Target, Activator of Hsp90 ATPase homologue 1/2-like C-terminal domain-containing protein: MEKIKFKTTINATATKVWDVLFGVKSYPIWTAVFAEGSTVETDWKKGSKAIFGDGKGSGMVAVIAENIPNEFMSIKHVGEIKDGKEESHDWGESLENYTLKEKEGHTELTIDMGIIEKWKDYFNETWPKALDKVKELAEKQNEYHVET

Starting design, a 93-residue minibinder: PFFRGHFAAIVVHALRRATPRNRRDFAEFIRRSPGVSDAAKDALLEPVEGNLDAYSDAEVQRAARRFLREYQRASGLDFVEIVDRILAILRRQ

Backbone model:
């Protein structure tokens, strides 16, 4: 398991960035950079299960290892869903961590995660695009209110 | 963003960077995949053997996802193992 890390500075509060990352409406928008139609089923609470799937019986099983609102989210990948059935895997310390630090009216967002080496090029090319989308959404969050 | 859509996305990312020889080997792998429907094979073969640049990532990923799901069902292998086998083909030196 190889560790990779990405960092960006966002001109928005940690609360706004957090809401973009894990909000019901914004989550599928910024994650579409990785794959269109991504879903998540979780309450995000520490110790809870999370299912990251396609809504068609395939996906990844995870546990929320830590949730400190507006500061830190840690997600441990523990298995797969194959034909609607969860299958556990011992992938060791397979964490995906989101660290938010608010400084002088901006938020520093750091992503660090364990990955399989063969997936490194994909993540190195794709995470920066995803973070650009998170930044766009967070810095323009007022544009989500609708006049209807 | 986690692993569900990543399987197809990782395959397509590698496919676009593969040599013509490795793409032909992948097409042969697709054709010889036991238990995968002809429809799923044909949908993925079309961009793999044709003008790949004419297809969006979303289009190719959709075909790859269908192929991967059927392959997983027929083989019983984990998606990580299936993707690993495909990457071994697409990235062969």
């Amino acid at each position: 398991m190889e560790k990779i890390k990405f960092k960006t500075t966002i001109n928005a509060t940690a609360t706004k960035v957090w809401d973009v990352l894990f909000g019901v409406k914004s989550y599928p928008i910024w994650t579409a950079v990785f794959a269109e139609g991504s879903t998540v089923e979780t309450d995000w609470k520490k110790g809870s299960k999370a299912i990251f799937g396609d809504g068609k019986g395939s996906g990844m099983v995870a546990v929320i290892a830590e949730n400190i609102p507006n500061e830190f989210m840690s997600i441990k990948h523990v298995g797969e869903i194959k034909d609607g059935k969860e299958e556990s895997h011992d992938w060791g310390e397979s964490l995906e961590n989101y660290t938010l630090k608010e400084k002088e009216g901006h938020t520093e967002l750091t992503i660090d995660m364990g990955i399989i080496e063969k997936w490194k090029d994909y993540f190195n090319e794709t995470w920066p695009k995803a973070l650009d989308k998170v930044k766009e959404l967070a810095e323009k969050q007022n544009e989500y209110h609708v006049e209807t | 963003p986690f692993f569900r859509g990543h399987f197809a996305a990782i395959v397509v990312h590698a496919l676009r960077r593969a040599t013509p020889r490795n793409r032909r080997d992948f097409a042969e792998f697709i054709r010889r995949s036991p238990g995968v429907s002809d429809a799923a094979k044909d949908a993925l073969l079309e961009p793999v053997e044709g003008n790949l640049d004419a297809y969006s990532d979303a289009e190719v990923q959709r075909a790859a996802r269908r192929f991967l799901r059927e392959y997983q069902r027929a083989s019983g292998l984990d998606f990580v193992e299936i993707v690993d086998r495909i990457l071994a083909i697409l990235r062969r030196q």

The site on the target combined a hydrophobic surface, including Phe34, Met60, Trp119 and Tyr122, with a strand carrying Phe52 and Gly53 and charged residues such as Asp54, Glu80, Lys82, Lys118 and Glu125. The binder met it with its N-terminal loop and helix 1, supported by helices 4 and 5 and the loop between them. All structures and effects described here were obtained by computation, not by experiment. Each mutant was compared with the parent sequence, the best design at that point, and its substitutions were carried forward only if predicted binding improved.

## Mutant 1: R17Y

Arg17, in binder helix 1, formed a salt bridge with target Glu125. In mutant R17Y, predicted binding to the target was preserved. The tyrosine lay against Glu125 and hydrogen-bonded to it, which suggested that a neutral donor could stand in for the charge pair.

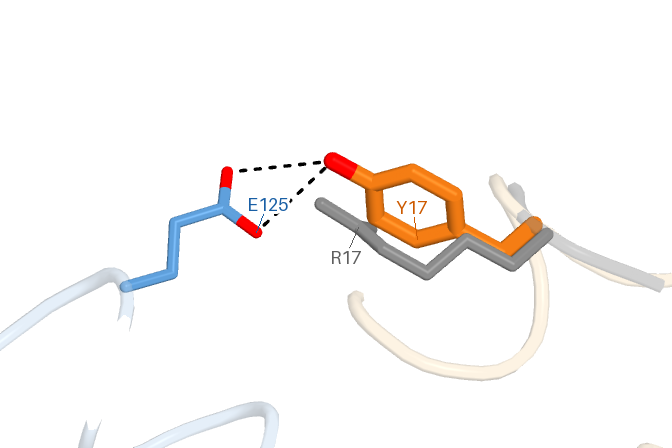
R17Y beside target Glu125, with the old side chain in gray, the new one in orange and target residues in blue. The close-ups each come from a single predicted structure, whose polar contacts are dashed; some don't hold up in repeat predictions, and the text doesn't count them.

## Mutant 2: D78Y

Binder Asp78, in the loop before helix 5, paired with target Lys82 but lay near the like charges of Glu80 and Glu87. When D78Y was evaluated, it was predicted to bind as strongly as the parent sequence. The ring rested against target Glu80, Lys82, Glu87 and His89, with a hydrogen bond to Glu87. These gains may only have offset the lost salt bridge.

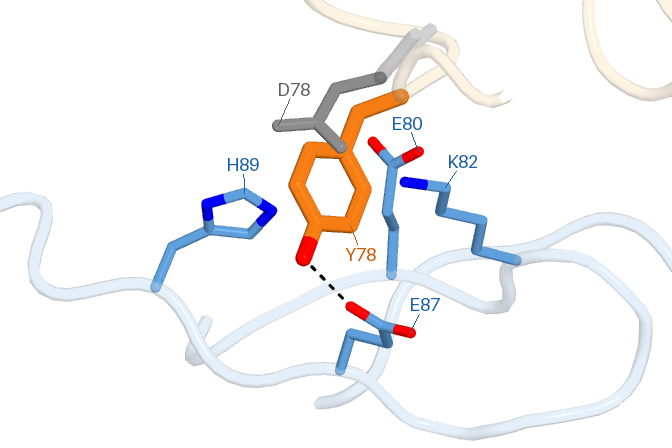
D78Y with target Glu80, Lys82, Glu87 and His89.

## Mutant 3: F7V and L77R

Phe7 in binder helix 1 packed against target Trp119, while the loop residue Leu77 grazed target Lys82. The expected effect of F7V with L77R was that binding became neither stronger nor weaker. Val7 scarcely reached Trp119, and Arg77 remained marginal. Binder Val83 gained contact with Trp119, possibly compensating for the missing ring.

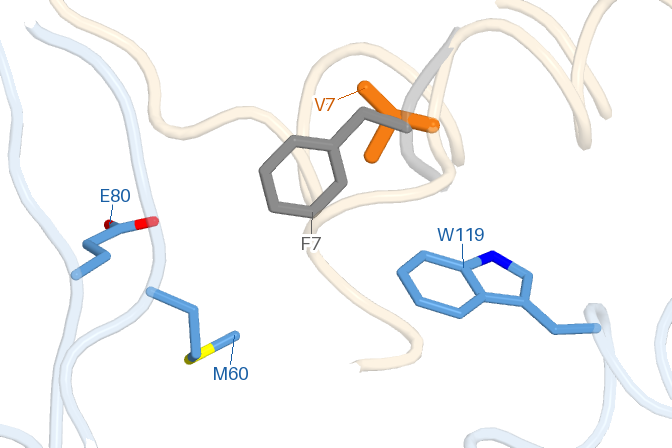
F7V with target Met60, Glu80 and Trp119.

## Mutant 4: L77A

L77A shortened binder Leu77, which had only a glancing contact with target Lys82. Benchmarked against the parent sequence, the variant ranked equally for predicted binding. Ala77 hydrogen-bonded to Lys82 through its backbone, and the leucine side chain appeared dispensable.

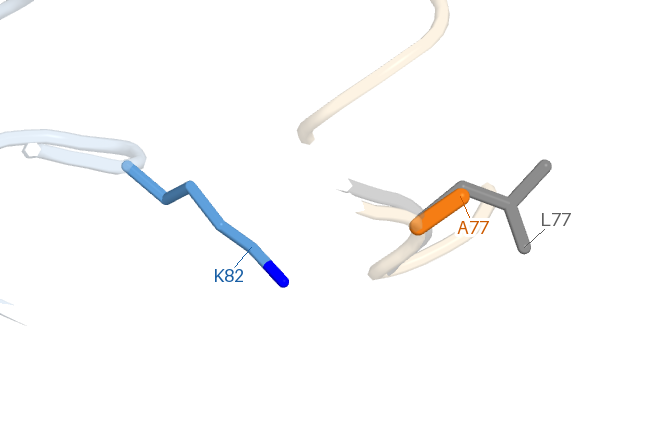
L77A beside target Lys82.

## Mutant 5: A9T

Ala9 in binder helix 1 sat against target Tyr122. In mutant A9T, computed binding was diminished. The complex could not be modelled reliably, so no contacts were available to explain the loss. A β-branched threonine may have fitted poorly against the ring, and it is also less favorable in a helix than alanine.

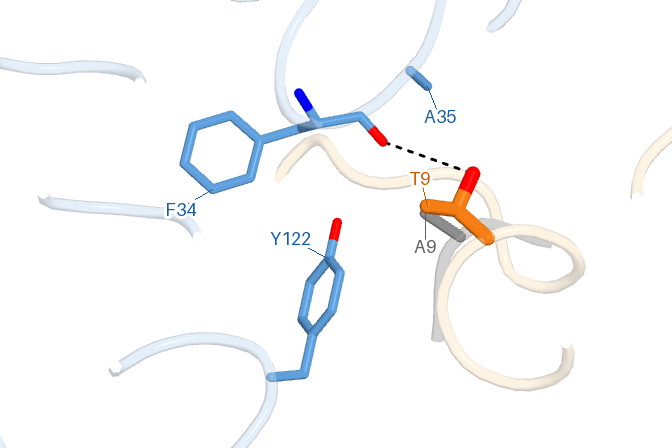
A9T with target Phe34, Ala35 and Tyr122.

## Mutant 6: D78R

D78R reversed the charge of binder Asp78, the salt-bridge partner of target Lys82. On evaluation, this binder was expected to bind as strongly as the parent sequence. Arg78 lay along target Glu80 and His89 and hydrogen-bonded to the histidine. Because this patch carried both acidic and basic groups, it may have had little preference for either charge.

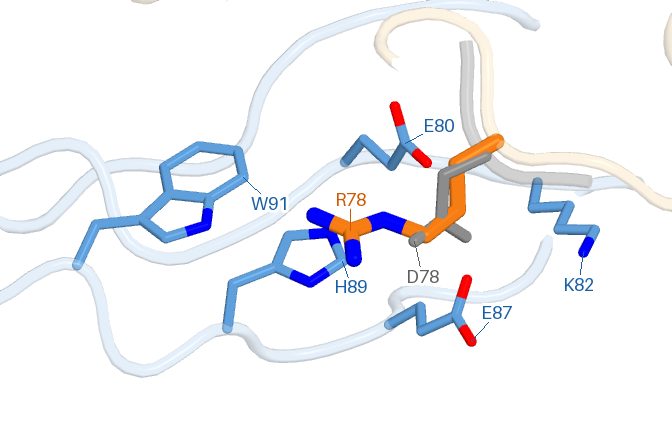
D78R with target Glu80, Lys82, Glu87, His89 and Trp91.

## Mutant 7: D78S

D78S removed the binder carboxylate that lay among target Lys82, Glu80 and Glu87. Its computed effect was to leave binding about the same. Ser78 only brushed target Glu80, Lys82 and His89. Together with the tyrosine and arginine mutants, this suggested that the attraction and repulsion felt by Asp78 roughly cancelled.

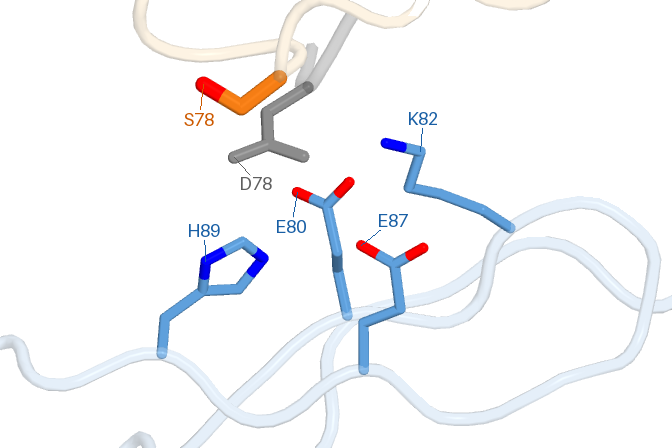
D78S with target Glu80, Lys82, Glu87 and His89.

## Mutant 8: I10N

Ile10 in binder helix 1 rested on target Trp119 and Tyr122. Compared with the parent sequence, the I10N variant ranked lower for predicted binding. Its placement on the target was uncertain, leaving the new contacts unknown. A polar amide was plausibly a poor replacement for a hydrocarbon side chain covering aromatic rings.

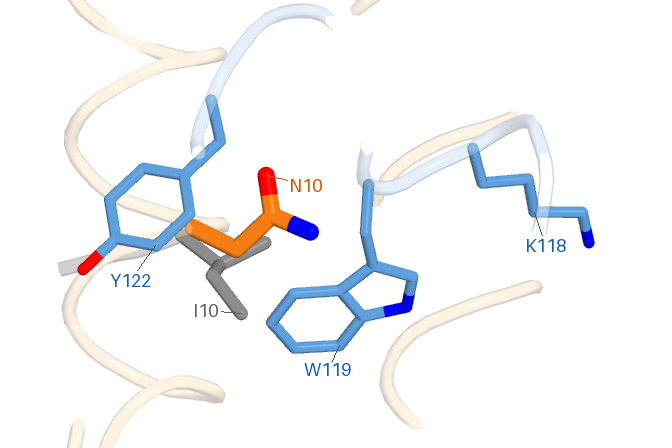
I10N with target Lys118, Trp119 and Tyr122.

## Mutant 9: F3N

Phe3, in the binder's N-terminal loop, contacted target Met60 and His77. In mutant F3N, predicted binding was enhanced. Asn3 took different partners, hydrogen-bonding to target Ser38 and lying against Phe52 and Gly53. The smaller polar side chain may have let the loop settle beside this strand. F3N was carried forward into the parent sequence.

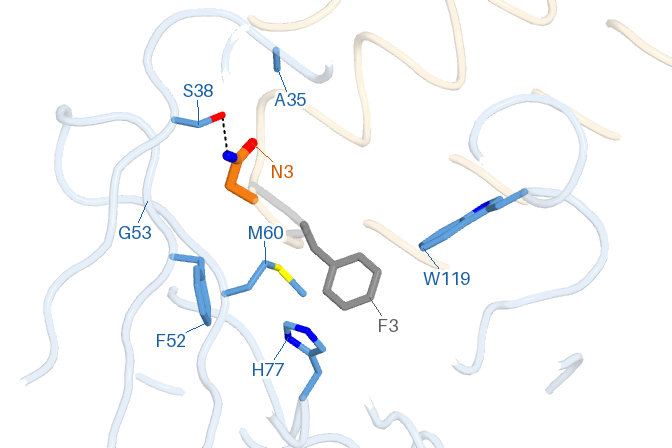
F3N with target Ser38, Phe52, Gly53, Met60 and His77.

## Mutant 10: R65T

In the new parent sequence, Arg65 of binder helix 4 made only slight contact with target Glu36. R65T was evaluated and predicted to bind just as strongly. Thr65 had no consistent partner on the target, implying that the arginine had contributed little.

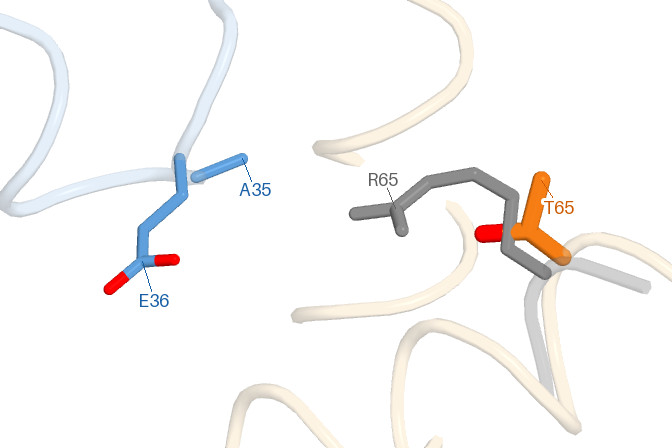
R65T near target Ala35 and Glu36.

## Mutant 11: H6M

His6 in binder helix 1 leaned on target Phe34. The effect of H6M was a predicted strengthening of binding. Met6 reached target Tyr122 and Phe123, and its flexible, nonpolar side chain probably suited these aromatic surroundings better than a polar imidazole. H6M joined F3N in the parent sequence.

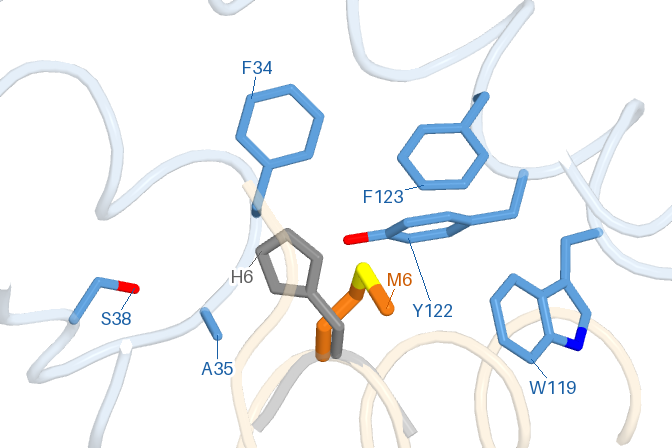
H6M with target Phe34, Trp119, Tyr122 and Phe123.

## Mutant 12: R4A

Arg4, at the start of binder helix 1, touched target Ser58 and hydrogen-bonded to it. Benchmarked against the parent sequence, the R4A variant ranked higher for predicted binding, and the substitution was retained. Ala4 fitted against target Gly53, Asp54, Ser58 and Gly59 and formed a main-chain hydrogen bond with the backbone of Phe52.

The neighboring binder residues also changed partners. Pro1 met target Trp30, and Phe2 gained contact with target Ile115 and a backbone hydrogen bond to Glu96, while Met6 lost its contacts with target Tyr122 and Phe123. Removing the long side chain probably allowed the whole N-terminus to seat more closely.

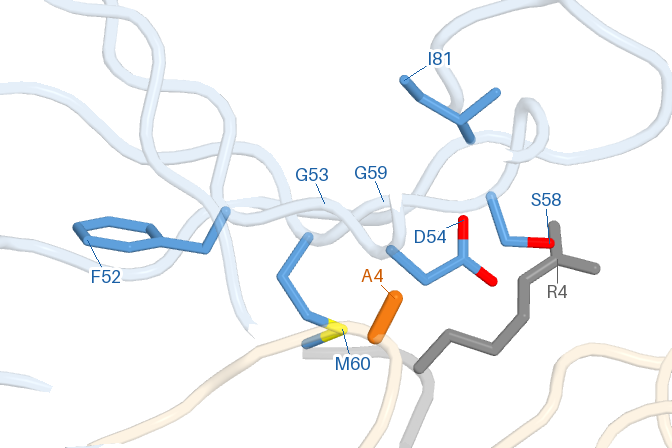
R4A with target Phe52, Gly53, Asp54, Ser58 and Gly59.

## Mutant 13: R69H

Arg69 in binder helix 4 formed a salt bridge with target Asp54 and lay against Lys56. In mutant R69H, modelled binding was preserved. His69 hydrogen-bonded to target Asp54 and Ser58, apparently exchanging one polar arrangement for another of similar value.

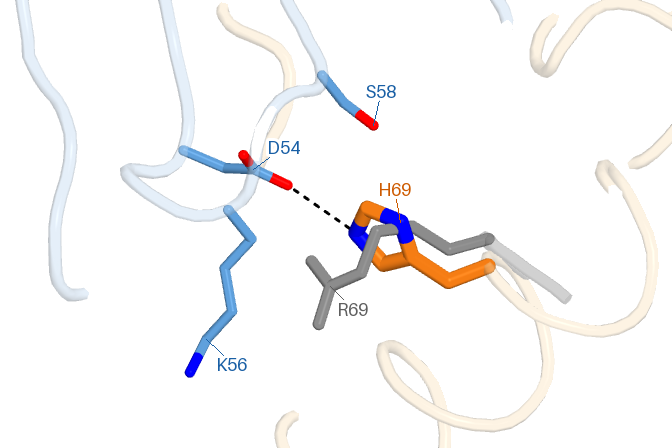
R69H with target Asp54, Lys56 and Ser58.

## Mutant 14: R73H and D84Q

Binder Arg73 in helix 4 and Asp84 in helix 5 formed salt bridges with target Asp83 and Lys118, respectively. Evaluated together, R73H and D84Q gave a binder predicted to bind more weakly than the parent sequence. His73 hydrogen-bonded to target Asp83 and Gln84 to target Trp119, but both salt bridges disappeared, as did the bond from the binder's Phe2 backbone to target Glu96. Lost charge pairing was a plausible cause, although neither substitution was tested alone.

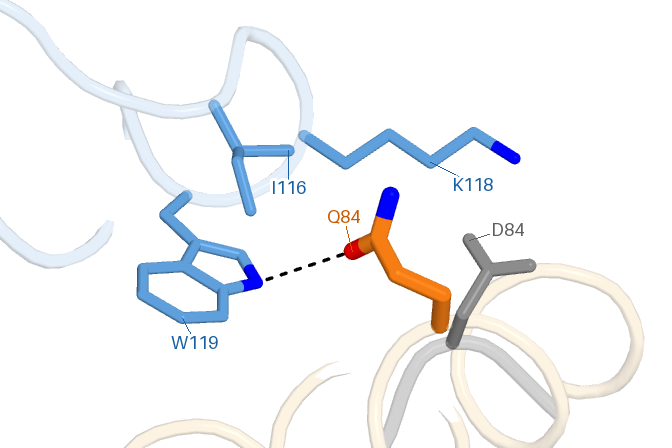
D84Q with target Ile116, Lys118 and Trp119.

## Mutant 15: F2I and D78S

Phe2 in the binder's N-terminal loop contacted target His77, Met113, Ile115 and Trp119. Binder Asp78 still paired with target Lys82 near Glu80 and Glu87, and now also hydrogen-bonded to His89. The predicted effect of F2I with D78S was that binding became stronger, and both entered the parent sequence.

Ile2 kept the backbone bond to target Glu96 and most of the ring's partners, giving up Ile115 while adding Met60 and Phe123. Ser78 hardly reached target Glu80. The branched aliphatic side chain may have fitted the hydrophobic surface better. The earlier neutral result for D78S pointed toward F2I, but it came from a different parent sequence, so the credit remained uncertain.

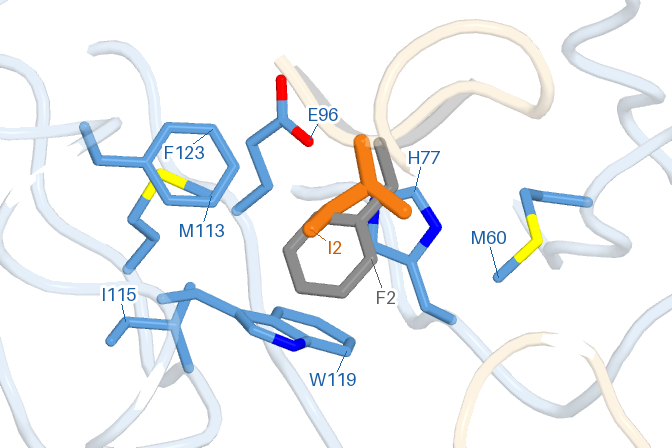
F2I with target Met60, His77, Glu96, Met113, Ile115, Trp119 and Phe123.

## Mutant 16: R65L

Arg65 in binder helix 4 now skirted target Glu36, Asp54 and Lys56. Set against the parent sequence, the R65L variant ranked lower for predicted binding. Leu65 pressed against target Asp54, and the backbone bonds from binder Ile2 to target Glu96 and from binder Ala4 to target Phe52 were lost. Since threonine had been tolerated earlier, removal of the arginine seemed an insufficient explanation. A larger nonpolar group beside a carboxylate may instead have disturbed the seating of the N-terminus.

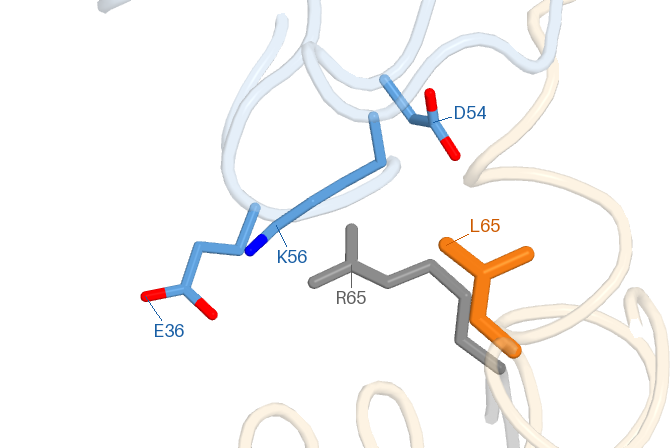
R65L with target Glu36, Asp54 and Lys56.

## Mutant 17: G5Y and L87F

Gly5 in binder helix 1 lay just within reach of target Ala35 and Asp54, and Leu87 in helix 5 rested on target Lys118. In the mutant carrying G5Y and L87F, predicted binding was greatly diminished. Tyr5 contacted target Glu36, Gly37 and Asp54, hydrogen-bonding to the Asp54 backbone, while Phe87 touched target Lys118 and Trp119. However, binder Ile2 lost its bond to target Glu96, and binder Ala4 parted from target Ser58 and Gly59. The added bulk probably displaced the N-terminus, though the effects of the two substitutions could not be separated.

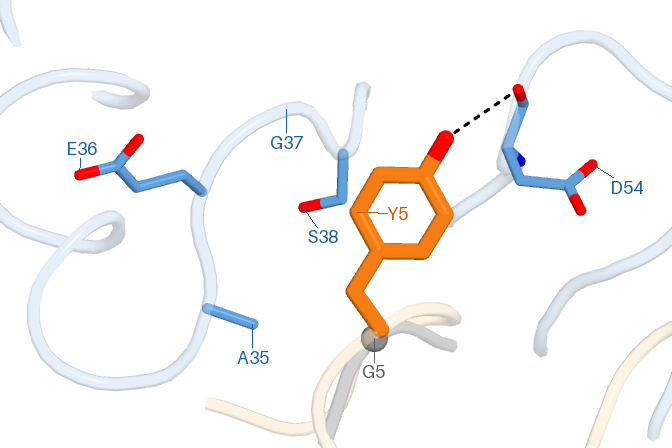
G5Y with target Ala35, Glu36, Gly37, Ser38 and Asp54.

## The resulting design and the preferences of the site

The best design overall was mutant 15, which carried F2I, F3N, R4A, H6M and D78S. It ranked far above the starting design for predicted binding, and its interface was modelled with confidence.

Its sequence was: PINAGMFAAIVVHALRRATPRNRRDFAEFIRRSPGVSDAAKDALLEPVEGNLDAYSDAEVQRAARRFLREYQRASGLSFVEIVDRILAILRRQ

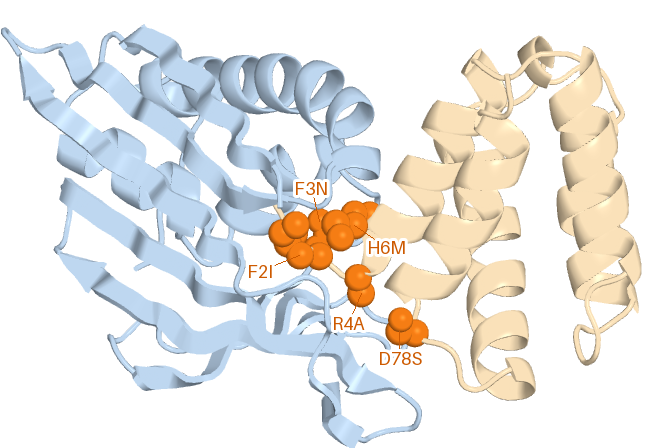
The final complex, with the target in pale blue, the binder in pale orange and the side chains that differ from the start as orange spheres.

The predictions favored a closely seated binder N-terminus. In the best design, Pro1 lay against target Trp30, Thr31, Phe34 and Trp127, and the aliphatic Ile2 met the surface around target Met60, Met113 and Phe123. A small polar residue was preferred to phenylalanine at position 3, and alanine to arginine at position 4. The backbones of binder residues 2 and 4 hydrogen-bonded to target Glu96 and Phe52, respectively.

Along helix 1, the models favored nonpolar side chains facing target Trp119 and Tyr122: methionine at position 6, a small alanine at 9 and isoleucine at 10. Farther out, they favored keeping the charges of binder Arg73 and Asp84, judged only as a pair, although only the Asp84 salt bridge to target Lys118 persisted in the final model. Binder positions 7, 17, 69, 77 and 78 tolerated the replacements tried. The predictions argued against threonine at 9, a polar amide at 10, leucine at 65, and aromatic bulk at 5 and 87 together. New side-chain contacts were a poor trade wherever they came at the cost of the N-terminal backbone hydrogen bonds.